Scientist: The target is a thiolase C-terminal domain-containing protein: MGPVVGPAQMTVDTAAQAYNEAGIGPEDLDLVQVHDAFAIEELEYYELLGLCKPGEAEKCIEEGHFELHGRLPVSTDGGLIARGHPGGPTGLAQIWETSLQLRGEAGKRQVEGARIGLCHMMGGGSVCVIHILQRD

The starting minibinder is: EEEKEEEEDEESIEESLEKAFEADLKIYREEVEEEEEEEEEEEEEEEEYEEEMKEMFREILEMMRESKIRIIVVVVYSKSSN

Backbone model:
């Protein structure tokens, strides 16, 4: 049929579908939770999710764009809350942190005025999940 | 007159969160299947993980209902298991 779809293309396709279904673009997001925030691969996800232009993730990171007080905070929990063992409930932890942020109860991590958040999770090379949460 | 919109909202929140829960559990179970050959004694860790997921589900549901937070999009992309 078509070419083999790898993790990068899975993220691009999933994000495009999620933005289209939500009727928004990445510029409307107030915060993002991204899969595996500590790896160099994270730079790819920033670009693949449309959070910055292709090739600009490293520059945006150096400028503080994705830090807590930057233009679009990413991975605001600093480390997943529910880690008791390897592979903890990472997807739900992203939703947990995003929910705290949207209700204004994230304390020192609070993104001021957050209304829309996105969660991105990969399951090996076979599953990509994106949620978009909104507070009315 | 009764406000049926609130009941539909609460059911919609739970339904969308259940979809997110199942996606997260699917990822976890696939990872466990790949590791299962090494240590069949890890049943206790699997039970603890699933209990943490259930606890998080309940807490998230409460937060979303109290604050009218919606998961407005849940997209799951899966390759065929062939």
């Amino acid at each position: 049929m078509g070419p083999v779809v790898g993790p990068a293309q899975m993220t691009v396709d999933t994000a495009a579908q999620a933005y289209n279904e939500a009727g928004i673009g990445p510029e409307d997001l107030d915060l993002v939770q991204v899969h595996d925030a500590f790896a160099i691969e994270e730079l790819e996800y920033y670009e693949l999710l449309g959070l910055c232009k292709p090739g600009e993730a490293e520059k945006c990171i150096e400028e503080g764009h994705f830090e807590l007080h930057g233009r679009l905070p990413v991975s605001t929990d600093g480390g997943l809350i529910a880690r008791g063992h390897p592979g903890g409930p990472t997807g739900l932890a992203q939703i947990w942190e995003t929910s705290l942020q949207l209700r204004g109860e994230a304390g020192k991590r609070q993104v001021e005025g957050a209304r829309i958040g996105l969660c991105h999770m990969m399951g090996g090379g076979s599953v990509c999940v994106i949620h978009i949460l909104q507070r009315d | 007159e009764e406000e049926k919109e609130e009941e539909e909202d609460e059911e919609s929140i739970e339904e969308s969160l259940e979809k997110a829960f199942e996606a997260d559990l699917k990822i976890y179970r696939e990872e466990v299947e790949e590791e299962e050959e090494e240590e069949e004694e890890e049943e206790e860790e699997e039970e603890e993980y699933e209990e943490e997921m259930k606890e998080m589900f309940r807490e998230i549901l409460e937060m979303m209902r109290e604050s009218k937070i919606r998961i407005i999009v849940v997209v799951v992309y899966s390759k065929s298991s062939n």

Colleague: Every structure and binding outcome here is computed rather than measured.

Scientist: Binder Tyr49 touches target Gly87, Gly88 and Pro89, and binder Met63 touches target Trp96, Ser99, Leu100 and Arg103. Is the variant with tyrosine 49 to phenylalanine and methionine 63 to leucine worse at binding, or better?

Colleague: It is predicted to be worse, so the starting design remains our template, the best so far. No reliable pose emerges. Phenylalanine lacks the hydroxyl for a hydrogen bond to the target Gly88 backbone, but either replacement could be responsible.

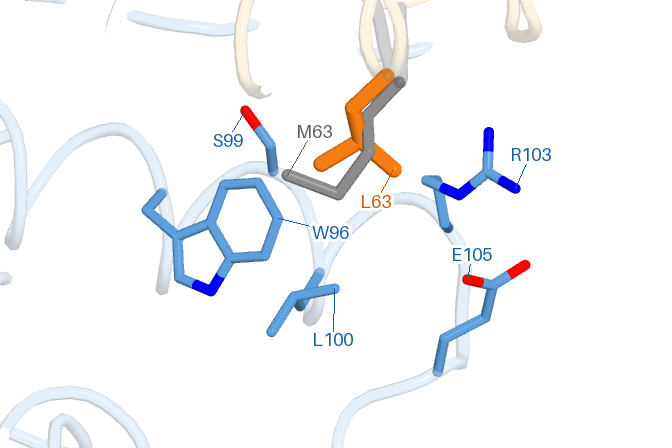
Binder methionine 63 to leucine near target Trp96 and Arg103, with the old side chain gray, the new orange and target residues blue. Each close-up shows one of several predicted models, with close polar atoms joined by dashes; only those that persist from model to model count as bonds in the text.

Scientist: Binder Ala20, in the first helix, rests against target His131. Does alanine 20 to threonine make binding tighter or looser?

Colleague: Looser, in the prediction. Threonine hydrogen-bonds to that histidine and reaches target Gly91, Leu92 and Ile95, but binder Phe21 loses target Leu92. The added bulk may disturb neighboring packing.

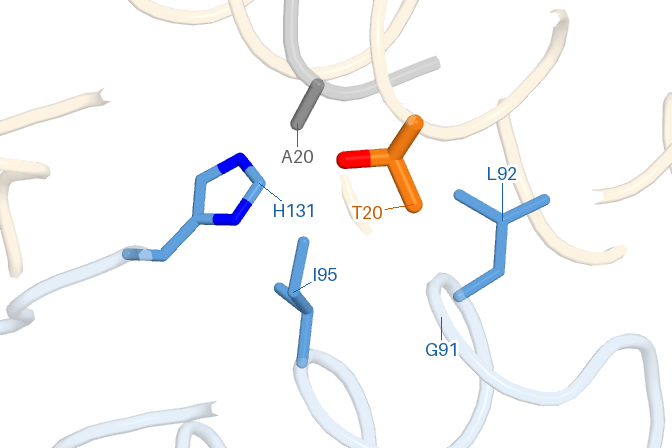
Binder alanine 20 to threonine near target Leu92, Ile95 and His131.

Scientist: Binder Glu30 hydrogen-bonds to target Ser126, while binder Glu52 grazes target Gly84, His85 and Pro89. What would you expect glutamate 30 to proline with glutamate 52 to aspartate to do?

Colleague: I would expect weaker binding. The pose is uncertain. Proline may disrupt the first helix, though its effect isn't isolated.

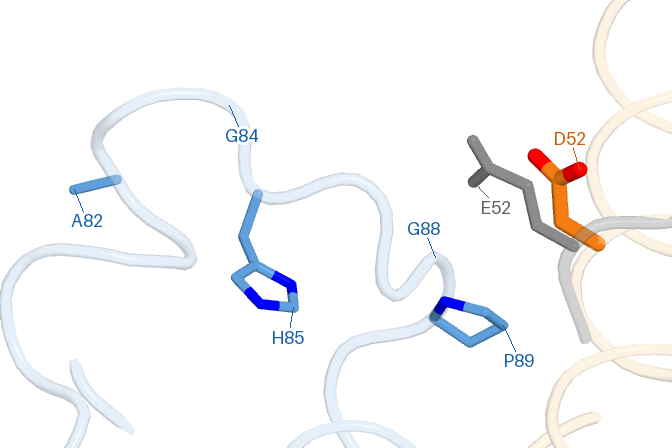
Binder glutamate 52 to aspartate near target Gly84, His85 and Pro89.

Scientist: Arg70, on the binder's strand, pairs backbones with target Gln134. Suppose arginine 70 to alanine is introduced. What happens?

Colleague: Predicted binding weakens, with no dependable pose. Alanine can make the same backbone bond, so its lower preference for strands may matter.

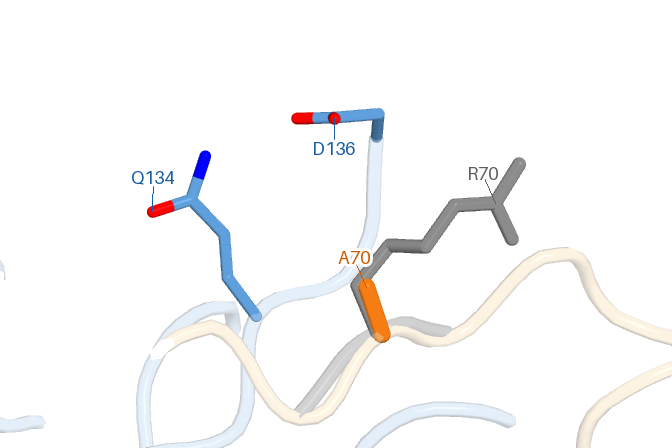
Binder arginine 70 to alanine near target Gln134 and Asp136.

Scientist: Binder Ile60, in the second helix, nestles against target Leu92, Ile95 and Trp96; binder Ser78 skims target Ser126 and Val127. Is isoleucine 60 to glutamine with serine 78 to alanine worse or better than the template?

Colleague: Far worse in predicted binding, and it cannot be placed reliably. A polar amide probably suits that hydrophobic patch poorly, although both replacements may contribute.

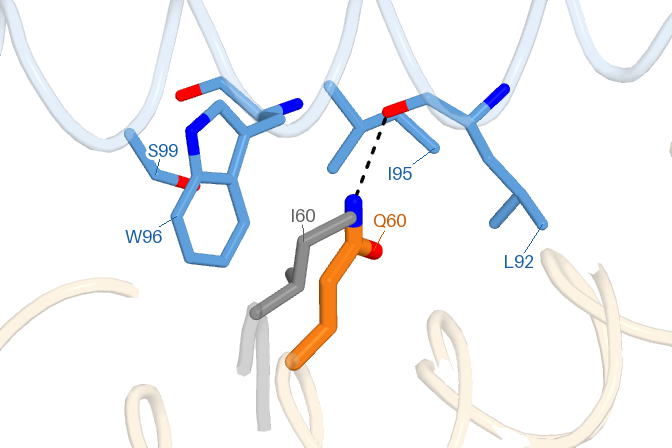
Binder isoleucine 60 to glutamine near target Leu92, Ile95 and Trp96.

Scientist: Binder Ile27, in the first helix, meets target Met121, Gly123 and Val127. Does the isoleucine 27 to arginine variant bind more tightly or more loosely?

Colleague: More loosely, as modelled. Arginine instead touches target His35 and hydrogen-bonds to target Thr90, while nearby helix contacts rearrange. A long, charged side chain seems ill suited to the original nonpolar site.

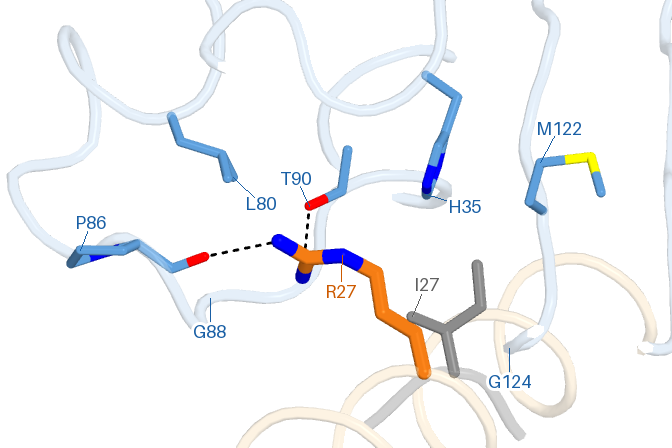
Binder isoleucine 27 to arginine near target His35 and Thr90, with the old binder overlaid on the new pose.

Scientist: Binder Glu59, in the second helix, lies against target Trp96. What should glutamate 59 to methionine do to binding, if anything?

Colleague: Weaken it, according to the prediction. Methionine keeps that contact, but binder Met56 loses the same tryptophan and binder Ala20 loses target His131. The extra hydrophobicity apparently buys little.

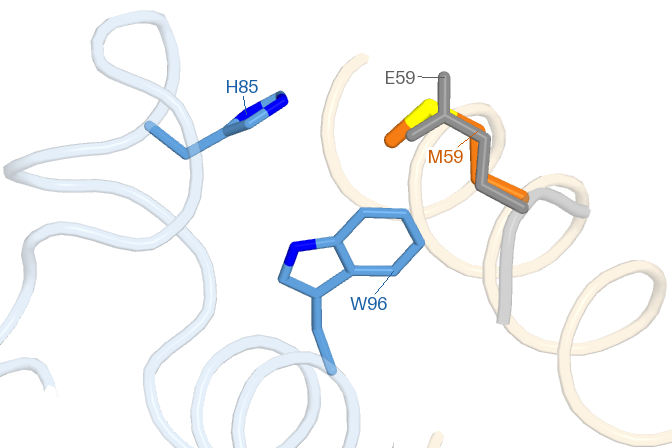
Binder glutamate 59 to methionine near target His85 and Trp96.

Scientist: Binder Phe21, in the first helix, touches target Leu92. Suppose we introduce phenylalanine 21 to methionine?

Colleague: Predicted binding improves, and this variant becomes the template. Methionine keeps the leucine contact, although binder Met56 loses target Trp96. A flexible chain may fit more comfortably; the contacts alone don't explain the gain.

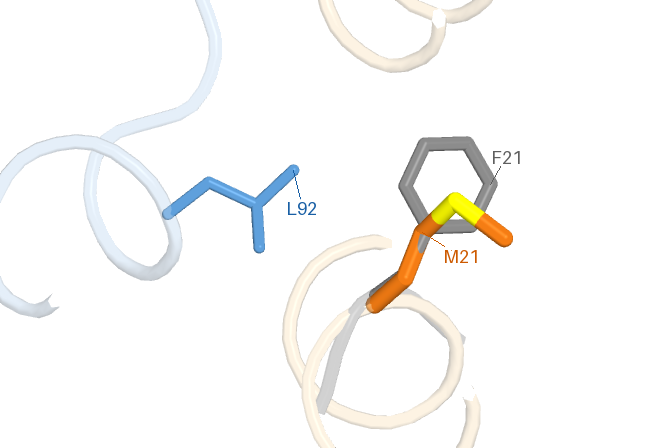
Binder phenylalanine 21 to methionine near target Leu92.

Scientist: Binder Ile72 pairs backbones with target Ile132, touching it and target Gln134. Is the isoleucine 72 to leucine variant better or worse at binding?

Colleague: It is predicted to be far worse. Leucine keeps those contacts and adds target Ala22, but binder Met21, Ile27 and Ile69 each lose a contact. Isoleucine's branching near the backbone may steady the strand.

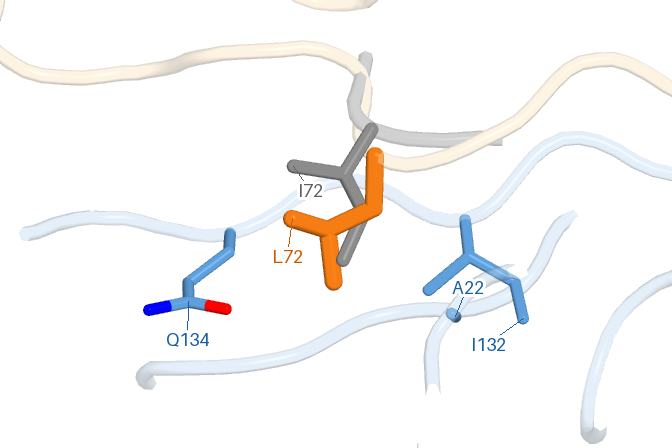
Binder isoleucine 72 to leucine near target Ala22, Ile132 and Gln134.

Scientist: Along the strand, binder Val74 touches target His131, and binder Ser78 brushes target Ser126 and Val127. Does valine 74 to glutamate with serine 78 to aspartate tighten or loosen binding?

Colleague: It tightens computed binding, so both join the template. Glutamate adds a hydrogen bond to the histidine, and aspartate settles against target Val127. A carboxylate plausibly suits histidine, but neither replacement can take sole credit.

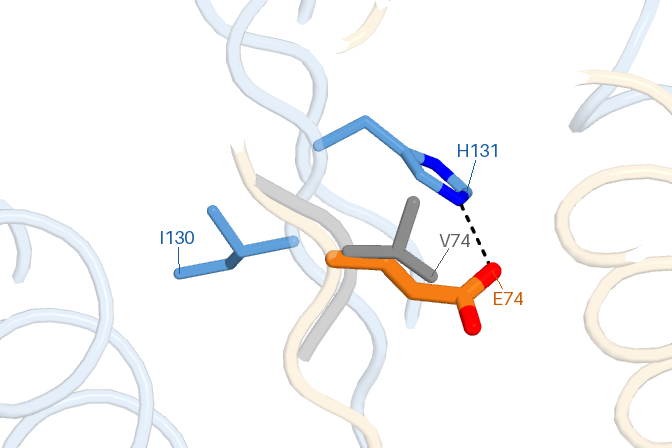
Binder valine 74 to glutamate near target Ile130 and His131.

Scientist: Binder Glu31 touches target Gly123, and binder Lys68, in a loop, lies against target Asp136, their backbones hydrogen-bonded. What would you expect from glutamate 31 to arginine with lysine 68 to leucine?

Colleague: Much weaker predicted binding. Arginine finds no lasting contact, leucine loses the backbone bond, and binder Ile27 sheds some packing. Either replacement could be loosening the interface.

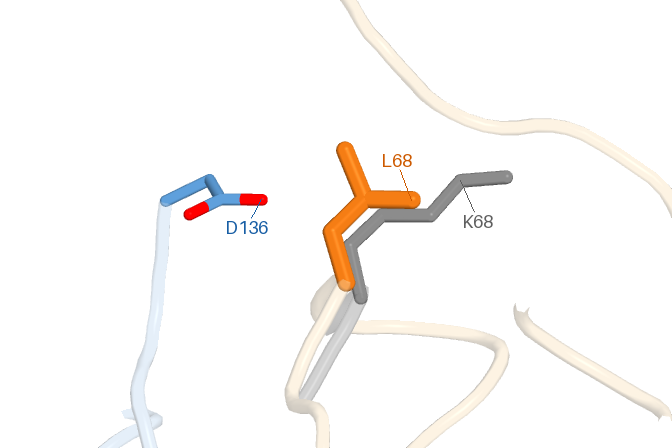
Binder lysine 68 to leucine near target Asp136.

Scientist: Binder Ile27 now touches target Met121, Met122, Gly123, Val127 and Val129. Suppose isoleucine 27 to valine is introduced. What happens?

Colleague: Modelled binding improves, giving a new template. Valine keeps only target Met121 and Gly123, while binder Glu30 gains packing against target Ser126. Considering arginine's result too, this site seems to prefer something compact and nonpolar.

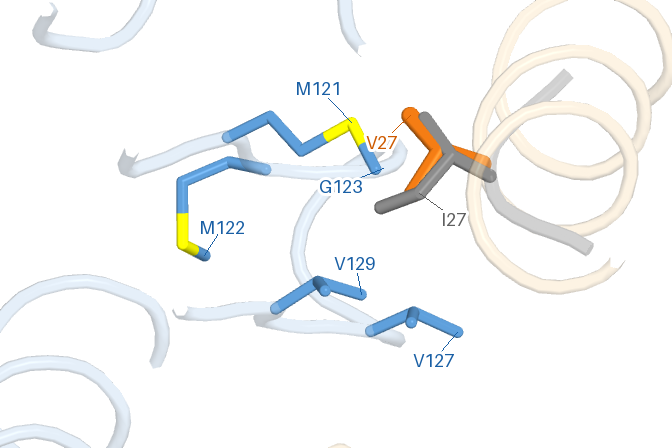
Binder isoleucine 27 to valine near target Met121, Gly123 and Val127.

Scientist: Binder Val73 pairs backbones with target Ile132 and touches target Ala18, Glu21 and Ala22. Is the valine 73 to alanine variant worse or better?

Colleague: Far worse at binding, by prediction. The backbone bond survives, but the target Glu21 contact goes, as do some first-helix contacts. Alanine probably fills the space and supports the strand less well.

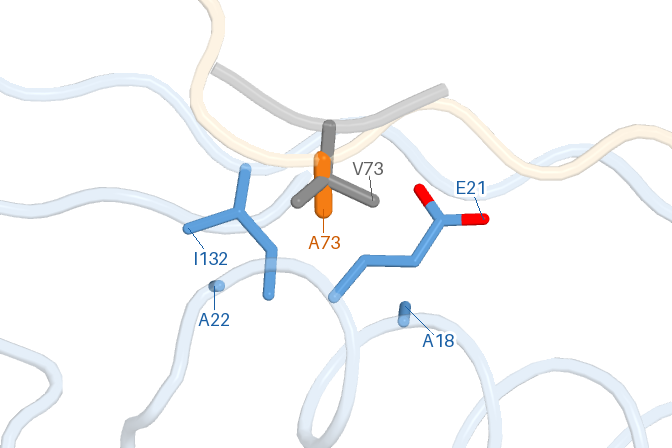
Binder valine 73 to alanine near target Ala18, Glu21, Ala22 and Ile132.

Scientist: Binder Lys79, just past the strand, touches target Met10 and pairs backbones with target Ser126. Does lysine 79 to glutamine make binding tighter or looser?

Colleague: Neither; predicted binding is comparable, and the template stays. Glutamine keeps those contacts, reaches target Val4 and Val5, and hydrogen-bonds to the latter's backbone. Extra contacts here apparently add little.

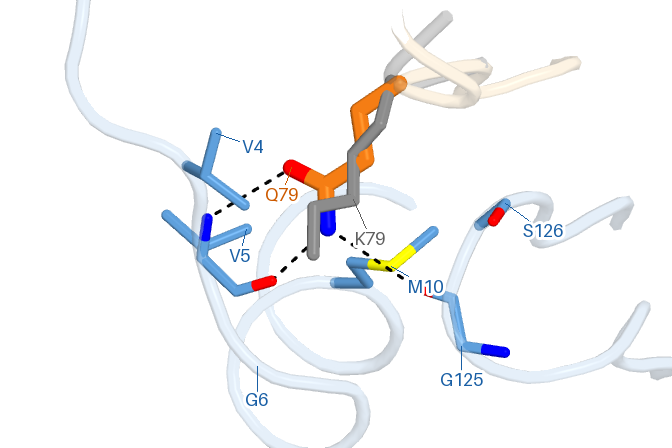
Binder lysine 79 to glutamine near target Val5, Met10 and Ser126.

Scientist: Binder Leu17, in the first helix, only grazes target Leu92 and Ile95. What should leucine 17 to tryptophan do?

Colleague: It is expected to weaken binding greatly. Tryptophan rests on target Ile95, but binder Met21, Glu30 and Met63 each lose a contact. The large ring may nudge both helices out of place.

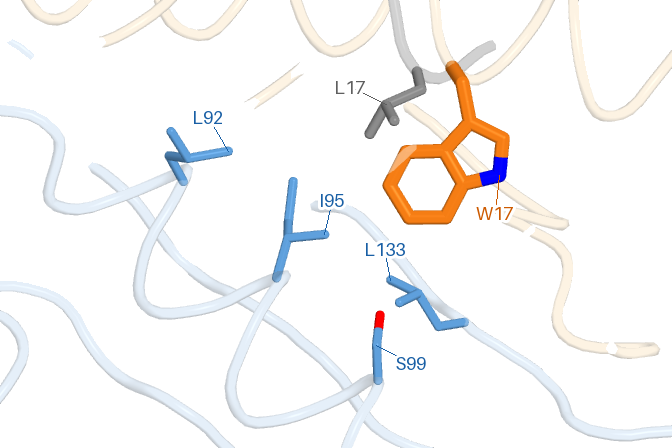
Binder leucine 17 to tryptophan near target Leu92 and Ile95.

Scientist: The binder's terminal Asn82 has no stable target contact. Suppose we introduce asparagine 82 to glutamine?

Colleague: Little change is predicted, and the template stays. Glutamine finds no steady partner either, probably because this end lies outside the interface.

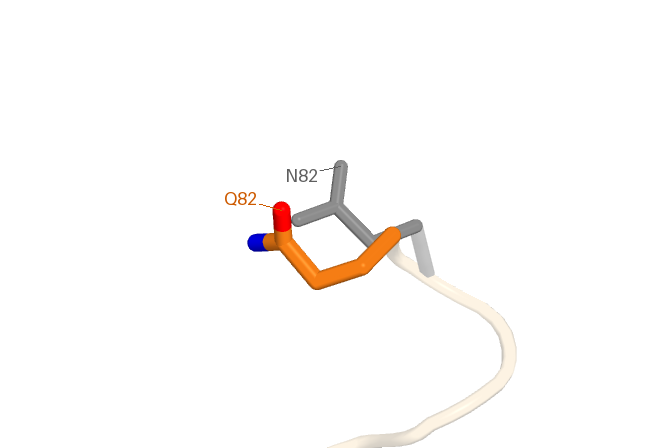
Binder asparagine 82 to glutamine, with no target residue close enough to draw.

Scientist: Which design is best overall?

Colleague: The one combining phenylalanine 21 to methionine, isoleucine 27 to valine, valine 74 to glutamate and serine 78 to aspartate. It has a confidently modelled interface and far better predicted binding than the start: EEEKEEEEDEESIEESLEKAMEADLKVYREEVEEEEEEEEEEEEEEEEYEEEMKEMFREILEMMRESKIRIIVEVVYDKSSN

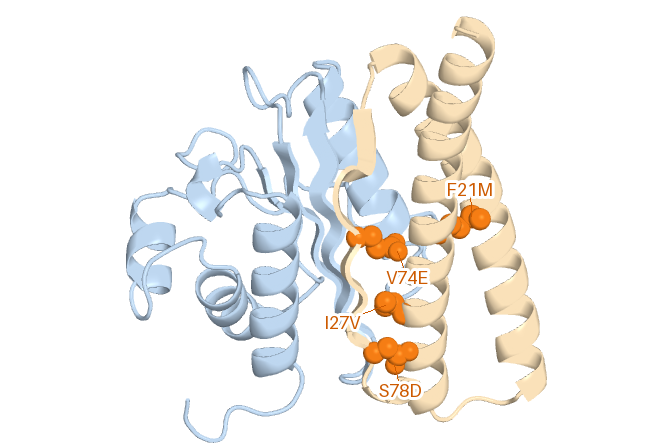
The final complex, with the target pale blue, the binder pale orange and the changed side chains as orange spheres.

Scientist: What does this target want from a binder?

Colleague: The predictions favor a strand paired along target Cys128 to Gln134, keeping the beta-branched binder residues Ile72 and Val73, with Glu74 and Asp78 supported as a pair.

On the binder's helices, they favor modest nonpolar side chains: Ala20 against target His131, Met21 against target Leu92, and Val27 against target Met121. Binder Ile60 and Met63 cover the patch around target Trp96, though neither is varied alone.

They disfavor added bulk at binder positions 17 and 20, arginine at 27, methionine at 59, and poorer strand formers at 70, 72 and 73. New local contacts often fail to help when packing elsewhere is lost.